Researcher: Which surface of the target, a minor capsid protein, does this 74-residue minibinder cover?

The target sequence is MTVSKALIQWLYGYGNIQIDERIETDVLAQQAISYALYKEPNAIVDTYIDGSQMRTEYYTFLARRNTQIEVERQDNNVFLEELENWIDEKNLNGELPQLDGNRYCEDVSVSSGLYLYTNEDSQAVYALTIQIKYRKELN

The starting binder is DNPYSFVSKKKREEVLRKLDRLKDTKNETQRHLVAMIRQALAKQVEPEDDEFDIEQRHAALDIIEDLLDEILNQ

Computed backbone of the complex, before any changes:
Amino acid sequence: MTVSKALIQWLYGYGNIQIDERIETDVLAQQAISYALYKEPNAIVDTYIDGSQMRTEYYTFLARRNTQIEVERQDNNVFLEELENWIDEKNLNGELPQLDGNRYCEDVSVSSGLYLYTNEDSQAVYALTIQIKYRKELN
Amino acid sequence: DNPYSFVSKKKREEVLRKLDRLKDTKNETQRHLVAMIRQALAKQVEPEDDEFDIEQRHAALDIIEDLLDEILNQ
């Protein structure tokens, strides 16, 4: 399982990302709700004498959400703030993504909150850059 | 087609033509969007990428393309 798969599965633990099928009940607007995570090209790699590594990688999380849901929640910025707070709480409590392949996550944080676009009649798009630090062991 | 690209050459050229219409924008959000799309288009398939990783890249491009189309149609 790749780091990106583990990270997005971990993000799905945030309840608001699991926006359920109730979205469609009161409005006939056809909106897709979708999420994507992709790795950014730059990584920082520190290699120790025994060959193990500390890696810092950056991922962009994109969220396209139904504008009607955001209006019902009263503030388009609330989603980003709540998600950032959730990530910080998980990190503080040591509840980090479960990696495989002798990789052990040590930190997940938000490195920048990239920007909202909203069209009041259709959709809101959020972007968040997430930094993950993990140790990769030889075995 | 570039075998290390997540998108076909045709799709890449279509998106690049749309991006060219925003190249001189003064809107900071649009400049960020253009940069994100260029980065997404440049992403190469890496040896550790599996079907899930490729699917995520396609999902990201779909979100970005829809947003780009909305901006250009305003």

Modeller: It covers a face of strands, the adjoining loops and part of the target's N-terminal helix, mostly with its own third helix. Every structure and binding outcome here is computed, not measured.

Researcher: What does the swap Q39R do in the binder's second helix?

Modeller: Predicted binding is unchanged. Glutamine rests against target Pro41, while arginine only grazes target Glu40. The starting design remains the current lead, on which the next mutant is built.

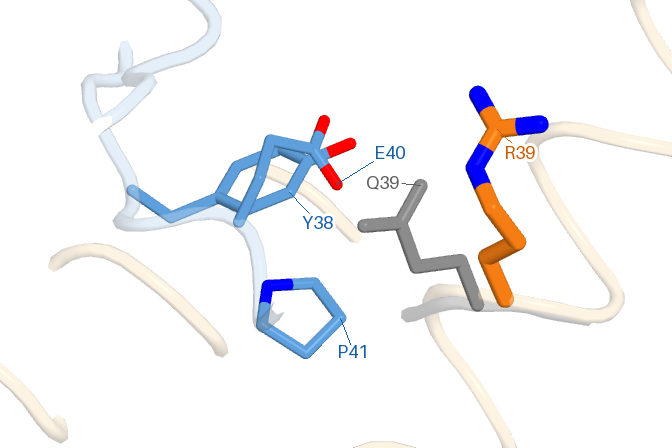
Q39R near target Tyr38, Glu40 and Pro41, with the old side chain gray, the new one orange and target residues blue. Only one of the repeated predictions is pictured each time, with dashes for its possible hydrogen bonds; the discussion ignores those that don't recur across predictions.

Researcher: And K43I, in the loop after that helix?

Modeller: Predicted binding is improved. Lysine hardly reaches target Lys39, whereas isoleucine lies against target Tyr38. Covering an aromatic ring probably helps, as may removing a positive charge near another. This mutant becomes the current lead.

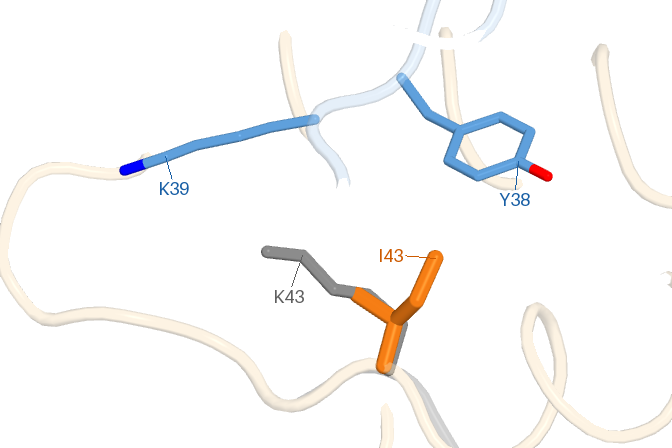
K43I beside target Tyr38 and Lys39.

Researcher: What about E70D in the third helix?

Modeller: Predicted binding stays level. The shorter acid keeps the hydrogen bond to target Ser122 and adds one to Gln123, without evident benefit. The swap is set aside.

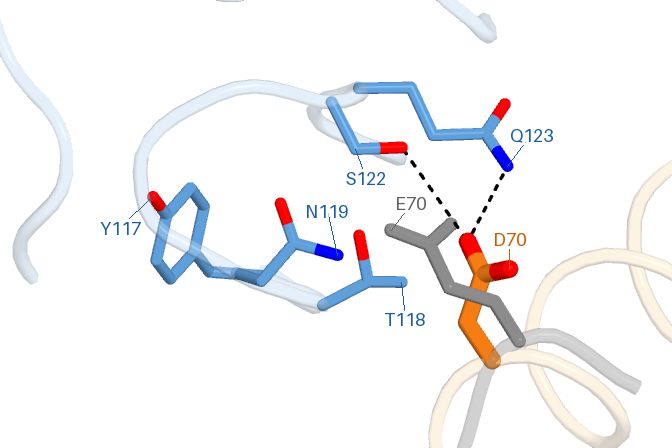
E70D with the target loop around Ser122 and Gln123.

Researcher: And E70S at the same position?

Modeller: It is predicted to strengthen binding. Serine hydrogen-bonds to target Thr118 in place of Ser122. Since aspartate makes no difference, this loop may prefer a small, neutral neighbour to an acid. Ser70 joins Ile43 in the current lead.

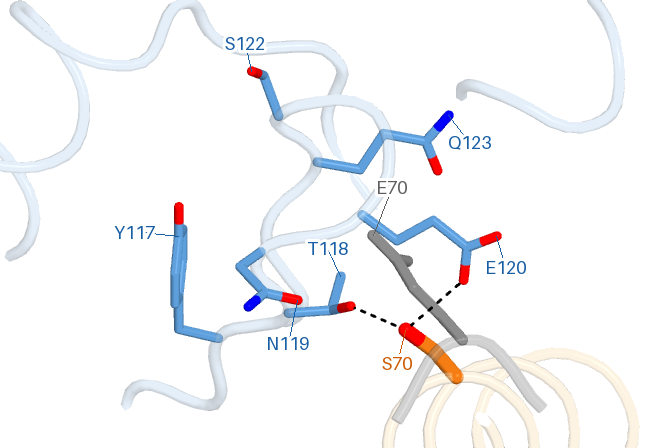
E70S near target Thr118, Glu120 and Ser122.

Researcher: How does A60E fare, earlier in that helix?

Modeller: Predicted binding is sharply reduced. Alanine sits against target Tyr38, and with glutamate the binder cannot be placed reliably. A long, charged side chain probably fits poorly in this close, nonpolar contact. Alanine stays.

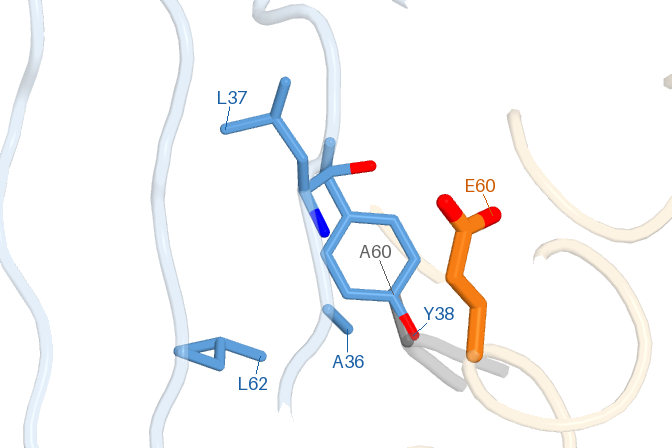
A60E among target Ala36, Leu37, Tyr38 and Leu62.

Researcher: What about R57L, a helical turn away?

Modeller: This swap is predicted to weaken binding. Leucine leans on target Tyr38, which arginine only brushes, and binder Glu51 gains contacts with target Val3 and Arg103. However, binder Phe52 leaves target Lys5 and Ile8, and binder Asp53 loses its hydrogen bond to target Ser4. Those losses seem to outweigh the gains, and arginine is kept.

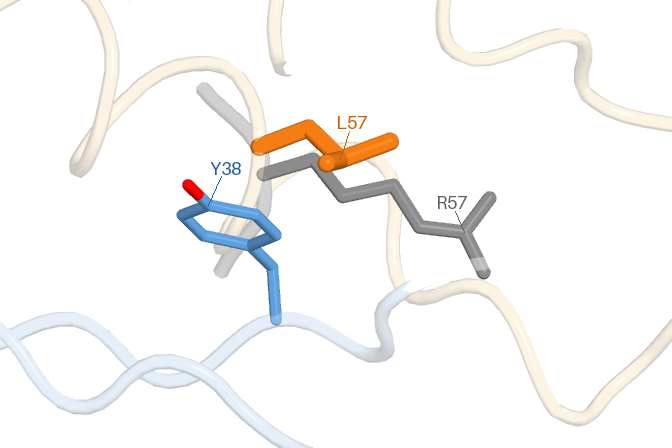
R57L beside target Tyr38.

Researcher: And E48M, in the loop before the third helix?

Modeller: Predicted binding is reduced, so glutamate stays. It only skims target Thr2, and methionine finds no lasting partner. Binder Ser70 also loses its hydrogen bond to target Thr118, but the contacts offer no clear explanation.

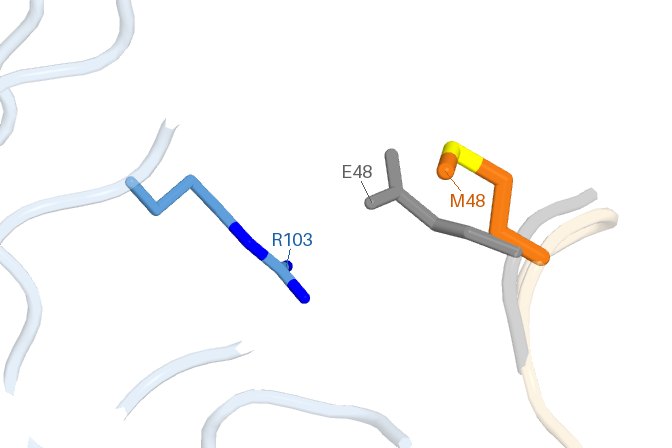
E48M with target Arg103.

Researcher: What happens with F52K in the third helix?

Modeller: It is predicted to weaken binding greatly. Phenylalanine lies against Ser4, Lys5 and Ile8 of the target helix, while the lysine mutant has no dependable bound arrangement. It likely gives up nonpolar packing and brings a like charge near target Lys5. The current lead keeps Phe52.

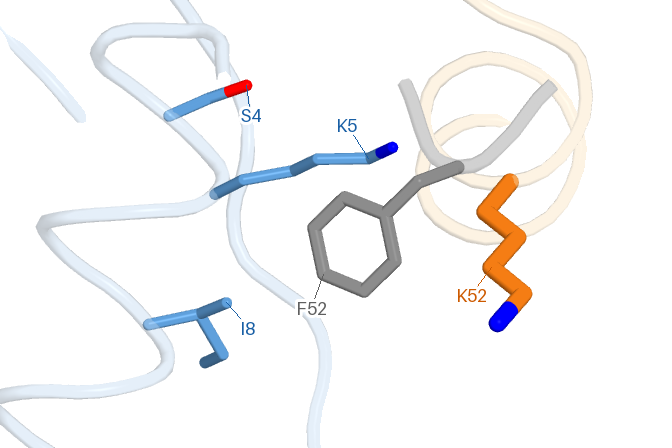
F52K against target Ser4, Lys5 and Ile8.

Researcher: How does Q39R behave now that the binder carries K43I/E70S?

Modeller: Again, predicted binding is unchanged. A hydrogen bond to target Tyr38 gives way to a salt bridge with target Glu40, and binder Ser70 gains packing against target Thr118. The trade looks even, and glutamine stays.

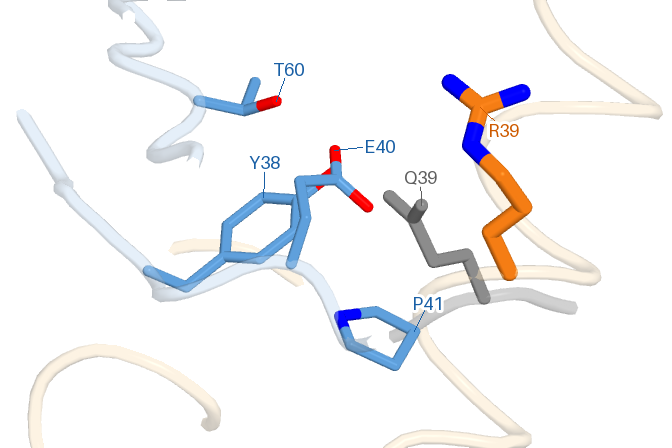
Q39R amid target Tyr38, Glu40, Pro41 and Thr60.

Researcher: And H32Y in the second helix?

Modeller: Predicted binding is much the same. Either ring rests on target Leu114, while binder Ser70 exchanges its hydrogen bond to target Thr118 for packing. Histidine is retained.

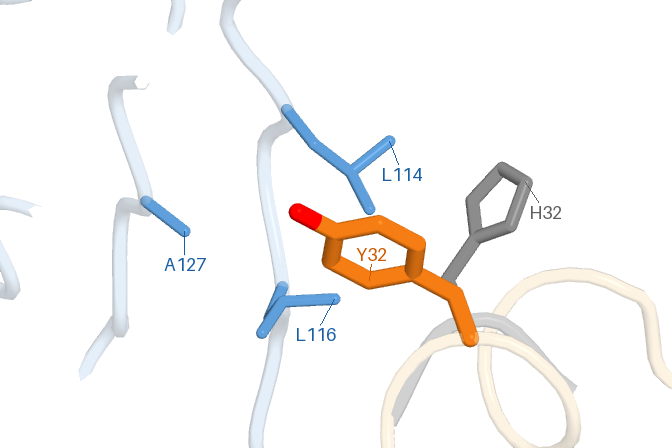
H32Y near target Leu114, Leu116 and Ala127.

Researcher: What does A40L do, further along that helix?

Modeller: It is predicted to strengthen binding. Alanine has no consistent contact, but leucine reaches target Tyr38, probably extending the nonpolar cover from binder Ile43. The gain comes despite binder Ser70 losing its hydrogen bond to target Thr118, which suggests that bond is dispensable. The current lead is now A40L/K43I/E70S.

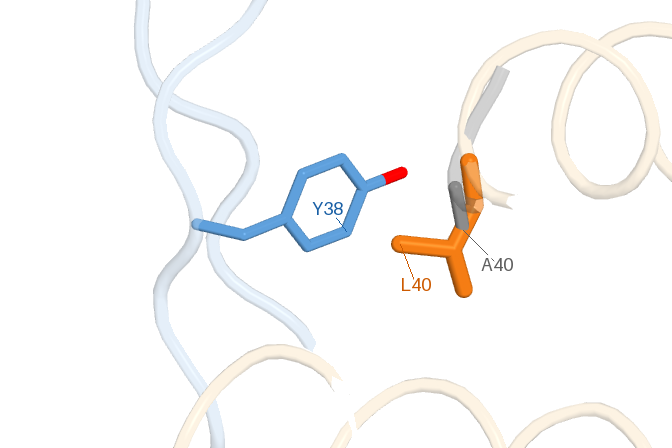
A40L beside target Tyr38.

Researcher: What about D53E in the third helix?

Modeller: Predicted binding holds steady. Aspartate hydrogen-bonds to target Thr2 and Ser4, glutamate only to Ser4, and binder Met36 leaves target Leu62. New contacts from binder Ser70 to target Asp121 and binder Gln74 to target Glu120 may compensate. Aspartate stays.

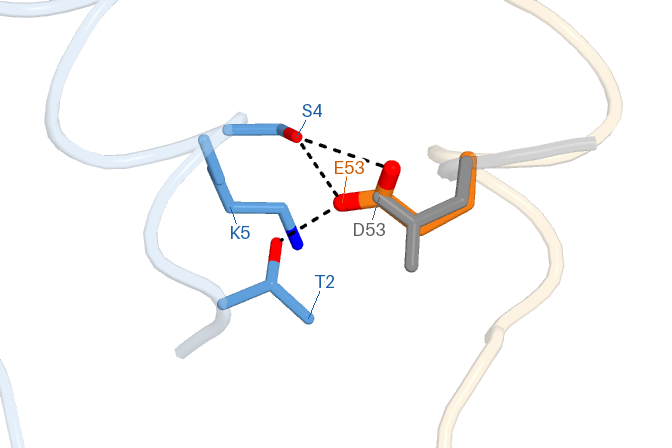
D53E near target Thr2, Ser4 and Lys5.

Researcher: And T29N in the second helix?

Modeller: There is no real change in predicted binding. Packing against target Leu116 is replaced by a hydrogen bond to the backbone of target Tyr115, and binder Met36 picks up target Ala127. The swap is not carried forward.

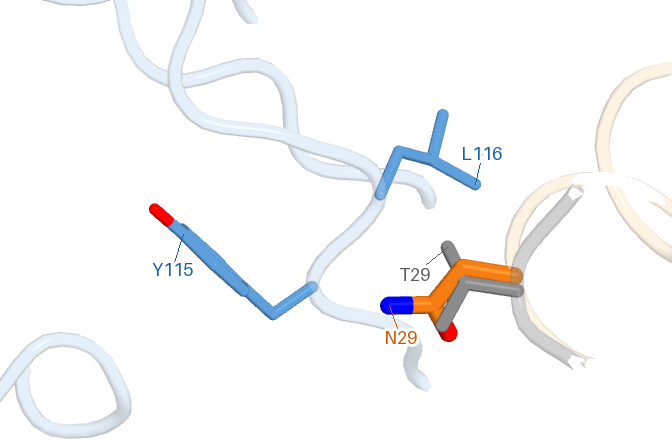
T29N beside target Tyr115 and Leu116.

Researcher: What about Q30H next door?

Modeller: Predicted binding is unchanged, plausibly because neither side chain keeps in contact with the target. The current lead stands.

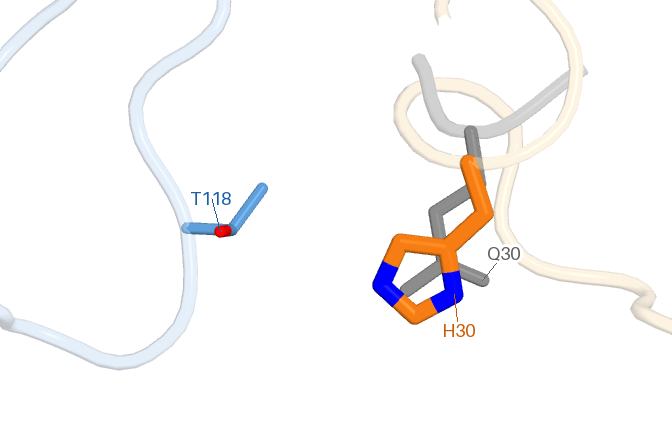
Q30H with target Thr118.

Researcher: How does L67Y fare in the third helix?

Modeller: This mutant matches the current lead in predicted binding. Tyrosine retains leucine's contacts with target Leu116, Tyr117 and Val125, adds Thr118 and hydrogen-bonds to the Tyr117 backbone. The cost of taking its hydroxyl out of water may cancel the gain. Leucine remains.

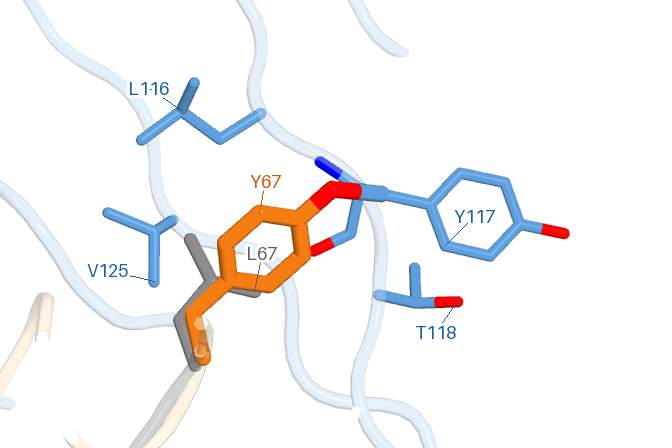
L67Y among target Leu116, Tyr117, Thr118 and Val125.

Researcher: And Q74H, at the binder's C-terminus?

Modeller: Predicted binding is about the same. Glutamine's hydrogen bond to target Tyr117 disappears and histidine only grazes target Glu120, but binder Ser70 regains its bond to target Thr118, perhaps balancing the loss. Glutamine stays.

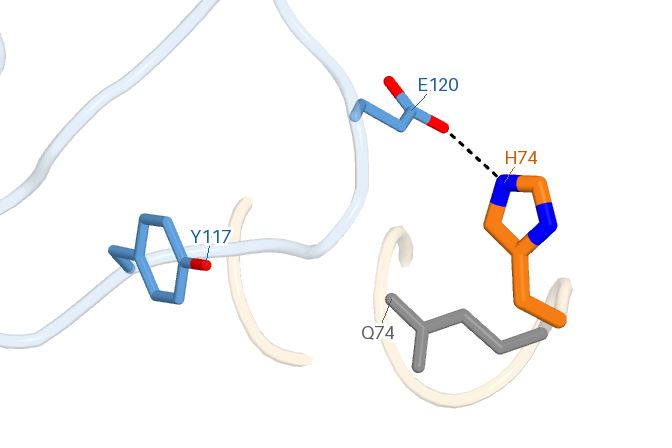
Q74H near target Tyr117 and Glu120.

Researcher: What does I63T do in the third helix?

Modeller: Predicted binding is reduced. Isoleucine spans target Ser34, Tyr35, Arg64 and Val125. Threonine keeps only the last two, and a hydrogen bond from its backbone to target Arg64 apparently cannot replace the broader nonpolar contact. Isoleucine is kept.

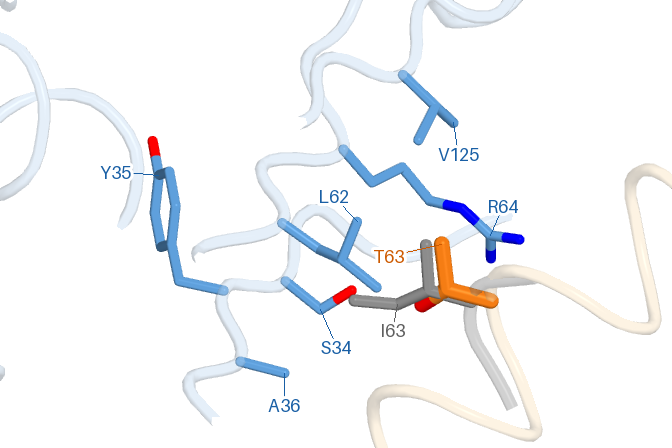
I63T among target Ser34, Tyr35, Arg64 and Val125.

Researcher: And D62P beside it?

Modeller: That swap is predicted to weaken binding. Both residues make only glancing contact with target Arg64, and binder Met36 and Gln56 actually gain packing against target Ala127 and Leu37, respectively. The likelier cause is that proline, lacking a backbone amide hydrogen, disturbs the helix. Aspartate stays.

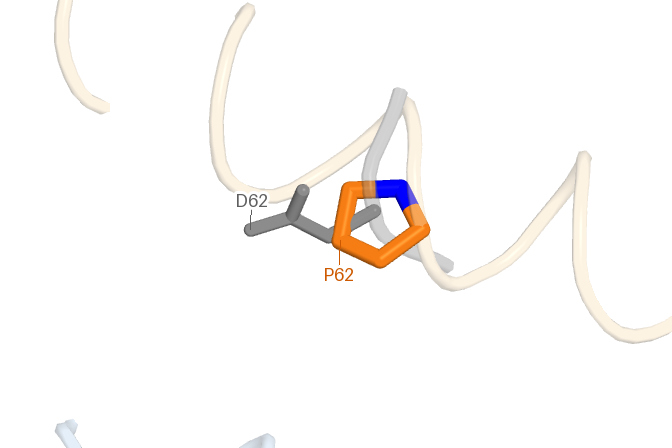
D62P, with no target residue close enough to be drawn.

Researcher: What about I64Y in the same helix?

Modeller: Predicted binding is improved. Tyrosine keeps isoleucine's contact with target Leu62 and also reaches target Tyr38, both lying against it and hydrogen-bonding to it. A ring with a polar tip seems well suited to bridging the two. Meanwhile, target Leu62 gains binder Ile63 as a partner and loses binder Met36. The swap joins the current lead.

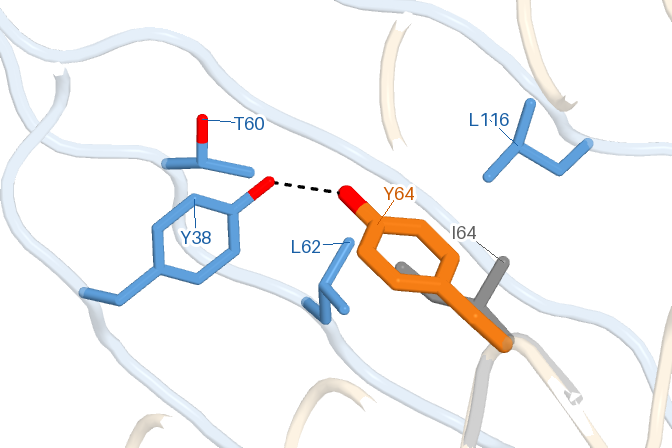
I64Y among target Tyr38, Thr60, Leu62 and Leu116.

Researcher: Which mutant ranks highest overall?

Modeller: A40L/K43I/I64Y/E70S, with greatly improved predicted binding over the start and a confidently modelled interface.

Its sequence is DNPYSFVSKKKREEVLRKLDRLKDTKNETQRHLVAMIRQLLAIQVEPEDDEFDIEQRHAALDIYEDLLDSILNQ

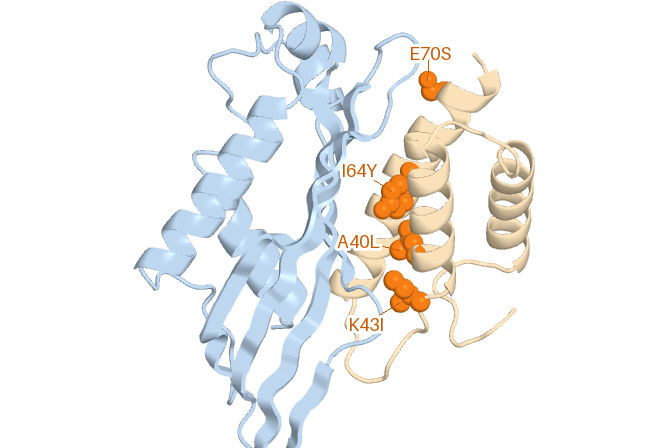
The whole final complex, with the target pale blue, the binder pale orange and side chains that differ from the start as orange spheres.

Researcher: So what does this target want from a binder?

Modeller: The predictions favor surrounding target Tyr38 with nonpolar side chains at binder positions 40 and 43, a small alanine at 60 and a tyrosine at 64. They also favor binder Phe52 against the target helix, Ile63 across the strands and a small, neutral residue at 70. Throughout the rest of the modelled interface, binder Asp53 and Gln56 supply hydrogen bonds, Asp66 pairs with target Arg64, and binder Leu67 and Ile71 cover target Tyr117.

Binder positions 29, 30, 32, 39, 53, 67 and 74 tolerate the swaps discussed without a predicted gain, even where contacts are added. The predictions argue against lysine at 52, glutamate at 60, a smaller polar residue at 63 and proline at 62 within the helix, as well as methionine at 48, for unclear reasons. They also disfavor leucine at 57, where extra contact with target Tyr38 comes with lost contacts on the target helix.